The target was an amino-acid acetyltransferase from Actinomycetes, possibly represented here by a single domain. Its binding site combined an exposed β-strand with a neighbouring helix and the loops adjoining them, and the binder was a 71-residue miniprotein. All structures and effects described here came from computational prediction, and none was tested in the laboratory.

Target sequence: MATGRILRALPSWFGLEEAVRDYVGDASVLPSYLAVSGSATIGVALVRRHFPESAELHLIAVHPDARGSGAGTLLLNAVEEDLRCAGVRLLQVKTIGASYEHEGYAQTRGFYRARGFLPVAEMRGLVWDGPTLLLVKVIAPDP

Starting binder sequence: NQHIIDVEEAAKKVLGMLSEEDRKEFLEIMESGEGAEERAYKFLEDKFPDKSEDEINSMFLVLIIYYRQNQ

In the starting model, the binder's N-terminal strand paired with the target strand through backbone hydrogen bonds to Ser32, Leu34 and Val36. The binder's fourth helix lay against target Ser69, Thr73 and Leu74. Each variant was made from, and compared with, the best design up to that point, termed the template.

## N1S at the N-terminus

N1S left predicted binding essentially unchanged, and the template was retained. Binder Ser1 made the same backbone hydrogen bond to target Ser32 as Asn1 had, an interaction that requires no particular side chain. Elsewhere, binder Ile65 lost contact with target Ser69 at no evident cost.

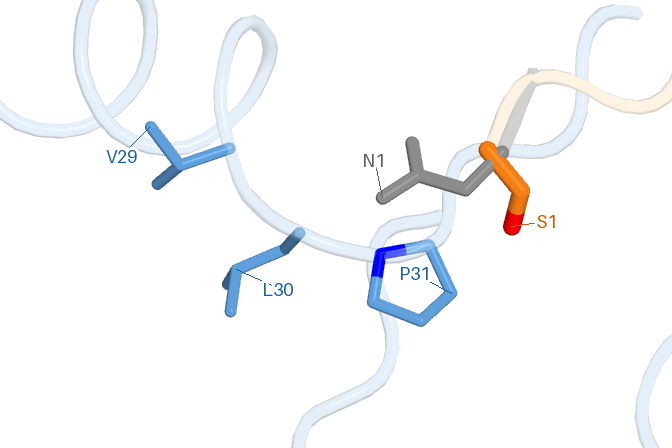
N1S near target Val29, Leu30 and Pro31, with the old side chain in gray, the new one in orange and target residues in blue. Each close-up shows one of several predicted models, with close polar atoms joined by dashes; the discussion ignores those that don't recur across predictions.

## Q2R in the binder strand

Q2R was expected neither to help nor to hurt, and was not kept. Binder Arg2 rested against target Leu34 just as Gln2 had, and its positive charge found no partner.

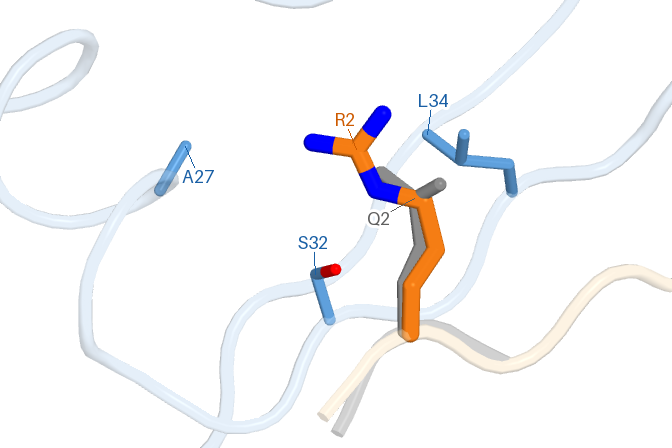
Q2R beside target Ala27, Ser32 and Leu34.

## E55R in the fourth helix

E55R was predicted to strengthen binding and became the template. Neither residue at binder position 55 made steady contact with the target, so any benefit of the charge reversal was presumably indirect. Binder Ser58 gained a hydrogen bond to target Asn77, and binder Asn1 bonded to the backbone of target Val29 and Leu30. Meanwhile, binder Ile65 lost its contact with target Leu74, and binder Arg68 loosened its hold on target Gly68 and Ser69.

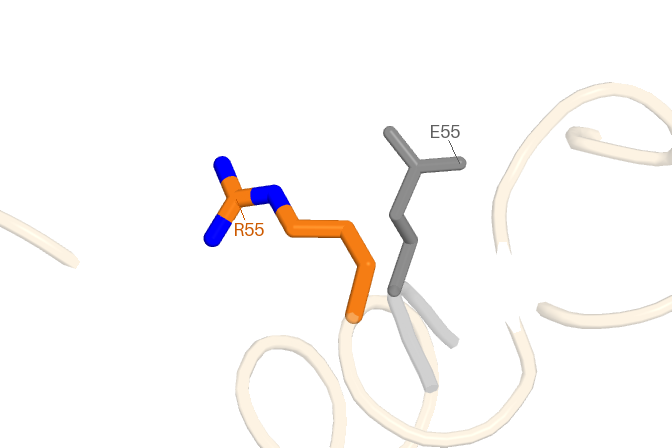
E55R, with no target residue close enough to be drawn.

## I4R in the binder strand

With I4R, predicted affinity decreased, and the substitution was discarded. Binder Arg4 touched target Val36 as Ile4 had, so the contacts did not explain the result. A branched, nonpolar isoleucine may suit a strand lying against valine somewhat better than a flexible, charged arginine.

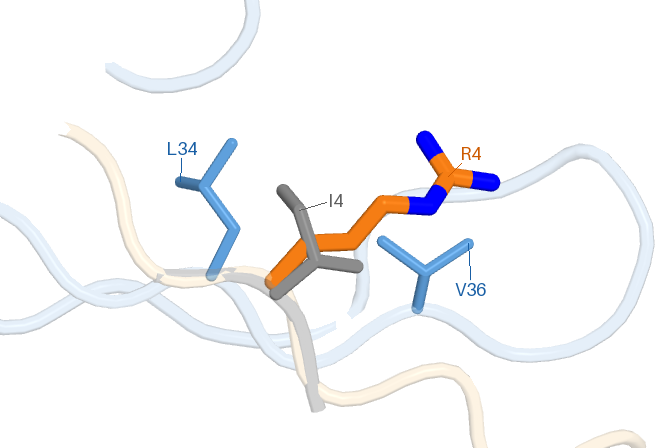
I4R beside target Leu34 and Val36.

## N57E in the fourth helix

N57E outperformed the template in silico and replaced it. Binder Asn57 had only grazed target Thr73 and Asn77, whereas Glu57 lay against Thr73, hydrogen-bonded to Asn77 and formed a salt bridge with target Arg115. Binder Asp54 also settled against Asn77 and made a backbone hydrogen bond to it. The longer reach and negative charge of glutamate probably suited this polar patch.

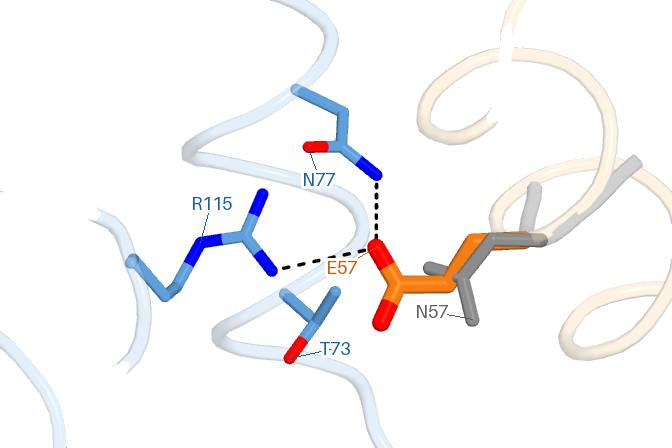
N57E with target Thr73, Asn77 and Arg115.

## H3R in the binder strand

H3R made no appreciable difference to predicted affinity and was not adopted. Binder Arg3 preserved the backbone bonds of His3 to target Ser32 and Leu34, as well as its contact with Tyr33. It added a salt bridge to target Asp82, while binder Gln2 gained a hydrogen bond to Ser32. Such polar pairs may contribute little when they must compete with water.

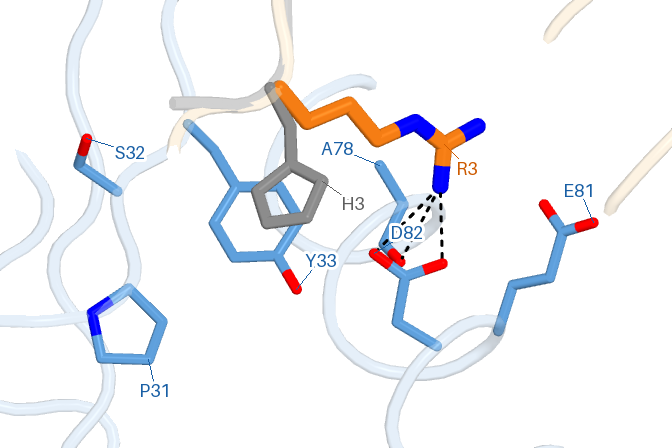
H3R among target residues including Ser32, Tyr33 and Asp82.

## H3V in the binder strand

Under H3V, predicted binding was unchanged, and the template stood. Binder Val3 kept the same backbone bonds and the contact with target Tyr33. Since histidine, arginine and valine fared alike, this position appeared to depend more on strand pairing than on side-chain identity.

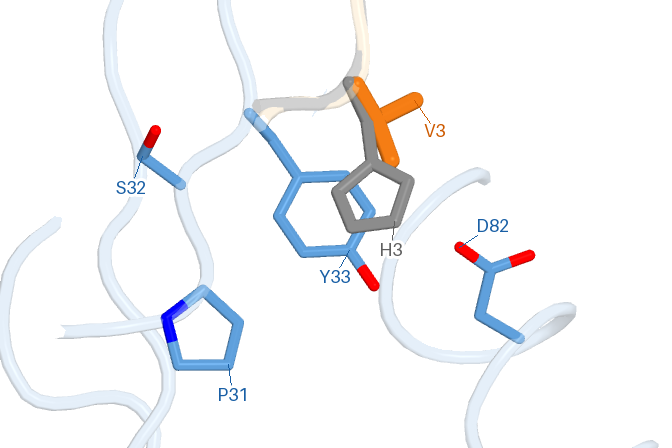
H3V near target Pro31, Ser32, Tyr33 and Asp82.

## D6F+E8R at the strand–helix junction

D6F+E8R was predicted to weaken binding greatly and was rejected. In the template, binder Asp6 and Glu8 lay at the edge of the interface, lightly touching target Val36 and Gly38, respectively. The variant could not be placed reliably on the target, so its contacts could not be interpreted. Replacing both acidic residues may have disturbed the start of the binder's first helix, where negative charge is generally favourable, but neither substitution was examined alone.

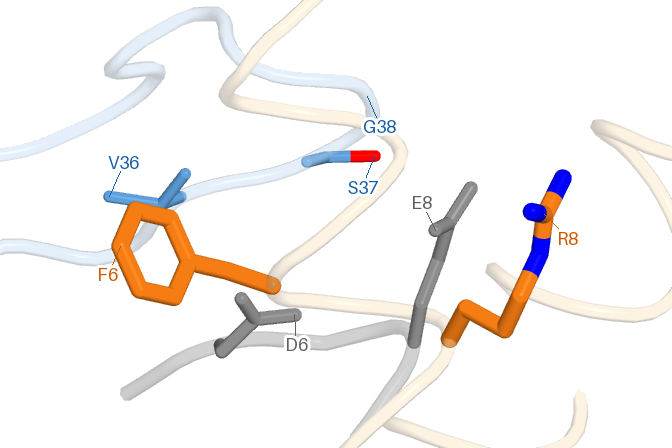
D6F+E8R laid onto the template's pose, near target Val36, Ser37 and Gly38.

## V7A in the first helix

V7A underperformed in silico and was set aside. Binder Ala7 retained the backbone bond to target Val36 but lost the side-chain contacts that Val7 had made with Val36 and Ser37. Binder Ile5 exchanged target Leu75 for Tyr33 as a neighbour, and binder Ile65 lost contact with target Ser69. Alanine was probably too small to fill the space at the end of the paired strands.

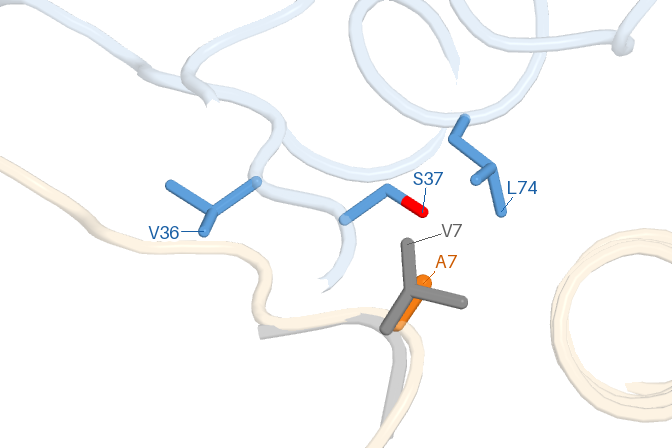
V7A with target Val36, Ser37 and Leu74.

## D54E in the fourth helix

For D54E, predicted affinity stayed about level, and Asp54 remained in the binder. Glu54 preserved the contact and backbone bond with target Asn77 and no longer placed its charge close to target Glu80. Relieving that likely repulsion, without forming a new interaction, appeared to be insufficient.

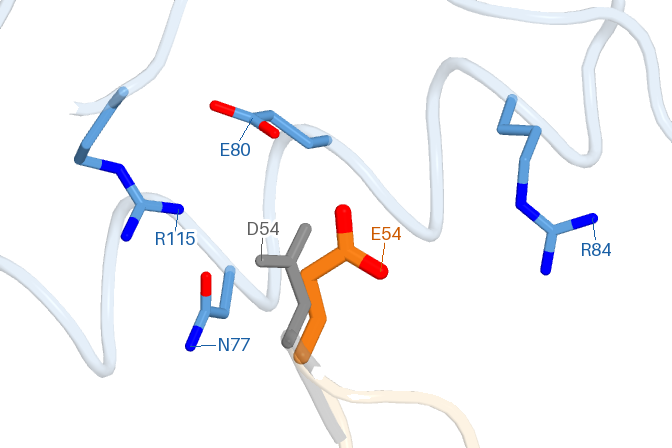
D54E near target Asn77, Glu80, Arg84 and Arg115.

## D54N+V62F in the fourth helix

D54N+V62F was expected to help, and both substitutions were carried forward. Binder Asn54 kept its interactions with target Asn77 and replaced the like-charge encounter with Glu80 by a hydrogen bond, which an amide can donate and a carboxylate cannot. Binder Phe62 contacted target Leu74 as Val62 had, but offered a larger nonpolar surface. Either change, or both, could have accounted for the gain.

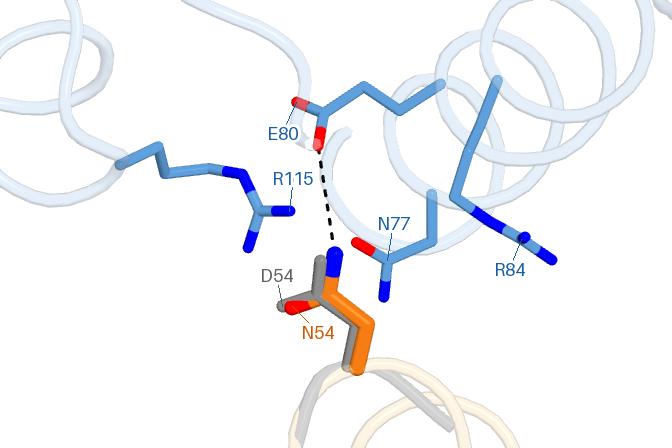
D54N near target Asn77, Glu80, Arg84 and Arg115.

## Q2K in the binder strand

Q2K had no clear effect on predicted binding and was not retained. Binder Gln2 had rested on target Leu34, whereas Lys2 only brushed Ser32 and Leu34. That side-chain contact therefore seemed dispensable.

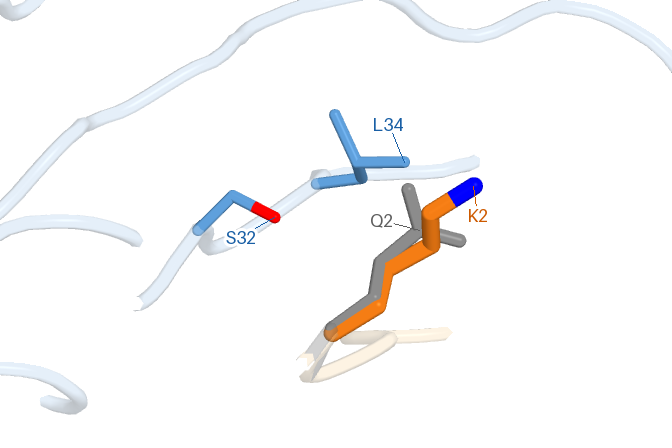
Q2K beside target Ser32 and Leu34.

## I4R on the updated template

When I4R was repeated, predicted binding was reduced, and isoleucine was again kept. Binder Ile4 now touched both target Leu34 and Val36, while Arg4 reached only Val36. Poorer coverage of these nonpolar residues may have contributed, although the earlier decrease had occurred without any such loss of contact.

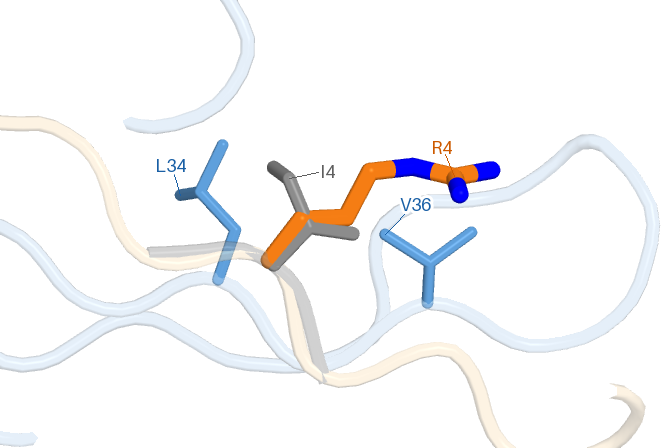
I4R with target Leu34 and Val36.

## I65M in the fourth helix

With I65M, predicted affinity increased, and this variant became the template. Binder Met65 lay against target Ser69 just as Ile65 had, so no new contact accounted for the gain. Unbranched, flexible methionine may have fitted the surface more closely, and it is also generally more favourable in a helix than isoleucine.

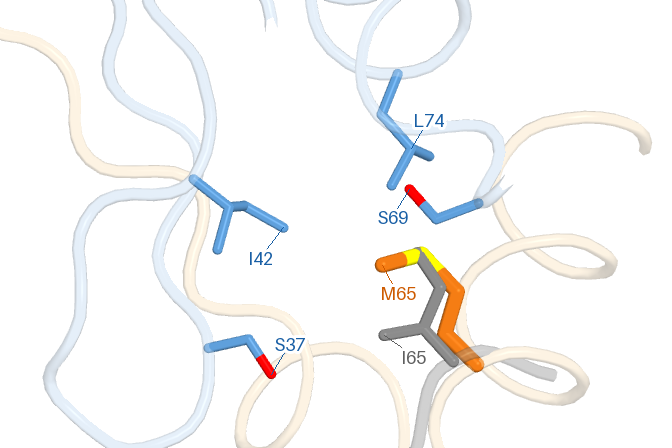
I65M among target Ser37, Ile42, Ser69 and Leu74.

## S58G+R68N in the fourth helix

S58G+R68N underperformed by a wide margin in silico and was discarded. Binder Gly58 could not reproduce the hydrogen bond from Ser58 to target Asn77, and binder Asn54 lost its interactions with both Asn77 and Glu80. Binder Asn68 gave up the marginal contact of Arg68 with target Gly68, while binder Met65 gained a contact with target Leu74. Glycine may have loosened the helix and its polar network, although the two substitutions were not separated.

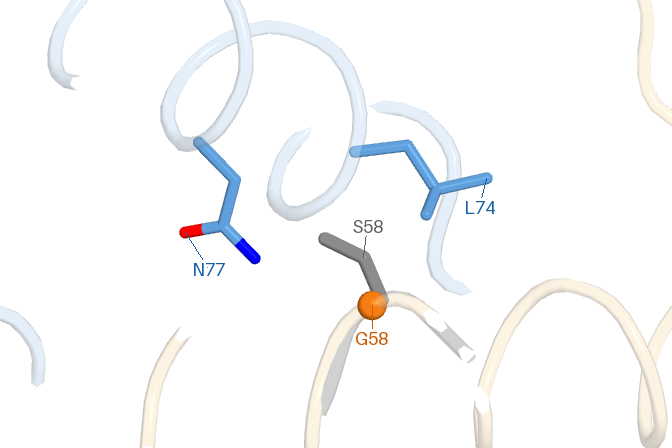
S58G beside target Leu74 and Asn77.

## N1S+I64V at the N-terminus and fourth helix

N1S+I64V performed about as well as the template in silico and was not adopted. Binder Ser1 kept the backbone pairing with target Ser32 and added a further hydrogen bond to that residue. Neither isoleucine nor valine at binder position 64 made steady contact with the target, consistent with tolerance of the smaller side chain.

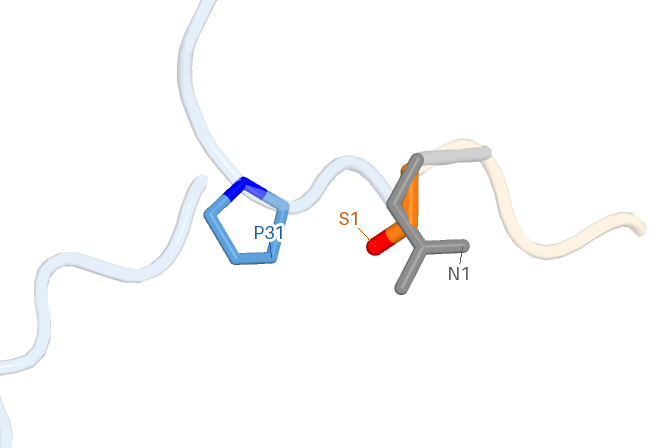
N1S near target Pro31.

## N1S+I4R at the N-terminus and strand

For N1S+I4R, predicted binding was roughly unchanged, and the template was kept. Binder Ser1 again bonded additionally to target Ser32, while binder Arg4 retained target Val36 but lost Leu34. The penalty seen with I4R alone did not appear. Ser1 may have compensated, but the template had also changed, so the cause remained uncertain.

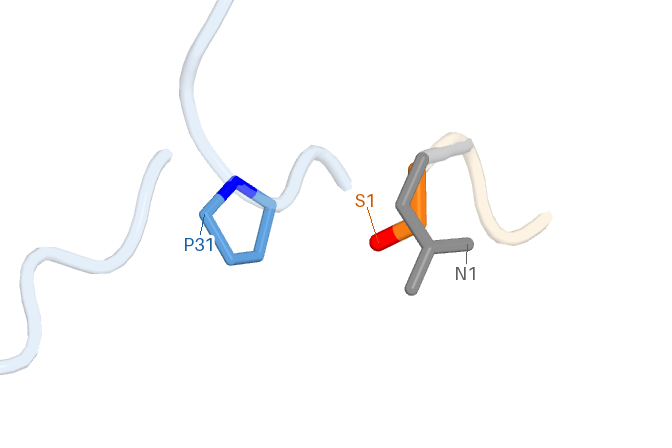
The N1S substitution of this variant, near target Pro31.

## Q2K on the updated template

Repeating Q2K left predicted affinity much the same, and the substitution was not kept. As before, binder Lys2 traded the contact of Gln2 with target Leu34 for a glancing approach to Ser32 and Leu34, supporting the view that this position was permissive.

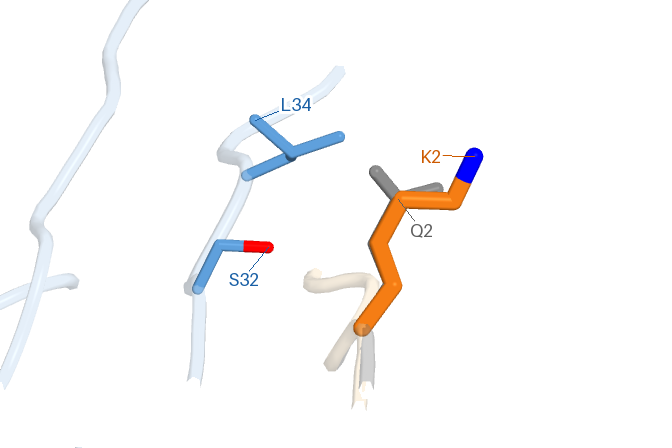
Q2K with target Ser32 and Leu34.

## The resulting design and the target's preferences

The best design carried D54N+E55R+N57E+V62F+I65M, all in the fourth helix, and far outperformed the starting binder in silico. Its interface was modelled with confidence.

Final binder sequence: NQHIIDVEEAAKKVLGMLSEEDRKEFLEIMESGEGAEERAYKFLEDKFPDKSENRIESMFLFLIMYYRQNQ

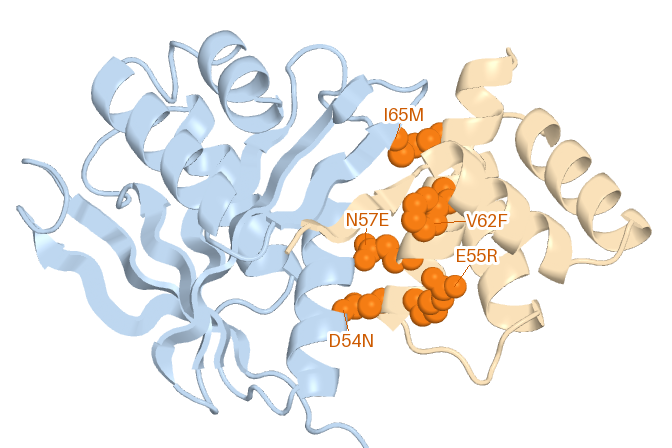
The final complex, with the target in pale blue, the binder in pale orange and the side chains that differ from the start as orange spheres.

The predictions favoured a binder that paired its backbone with target Ser32, Leu34 and Val36. Binder positions 1 to 3 tolerated every replacement tried, whereas the following segment appeared to prefer branched, nonpolar side chains. Ile4 covered target Leu34 and Val36, Ile5 (never varied) met Leu75 and Ala78, and Val7 lay against Ser37. Binder Glu8 and Gln69 added hydrogen bonds to target Ser37.

Along the binder's fourth helix, the predictions favoured polar residues around target Asn77: an amide at position 54 that also bonded to Glu80, glutamate at 57 and serine at 58. The salt bridge from Glu57 to target Arg115 was absent from the final model and may not have been essential. Farther along, nonpolar binder residues Leu61, Phe62 and Met65 covered the target surface formed by Ser69, Gly70, Thr73 and Leu74. Arginine was preferred to glutamate at binder position 55, despite making no steady contact.

Added positive charge at binder positions 2 and 3 brought no predicted benefit. The changes to avoid, according to the predictions, were shrinking Val7 to alanine, the pairs D6F+E8R and S58G+R68N and, less consistently, arginine in place of Ile4.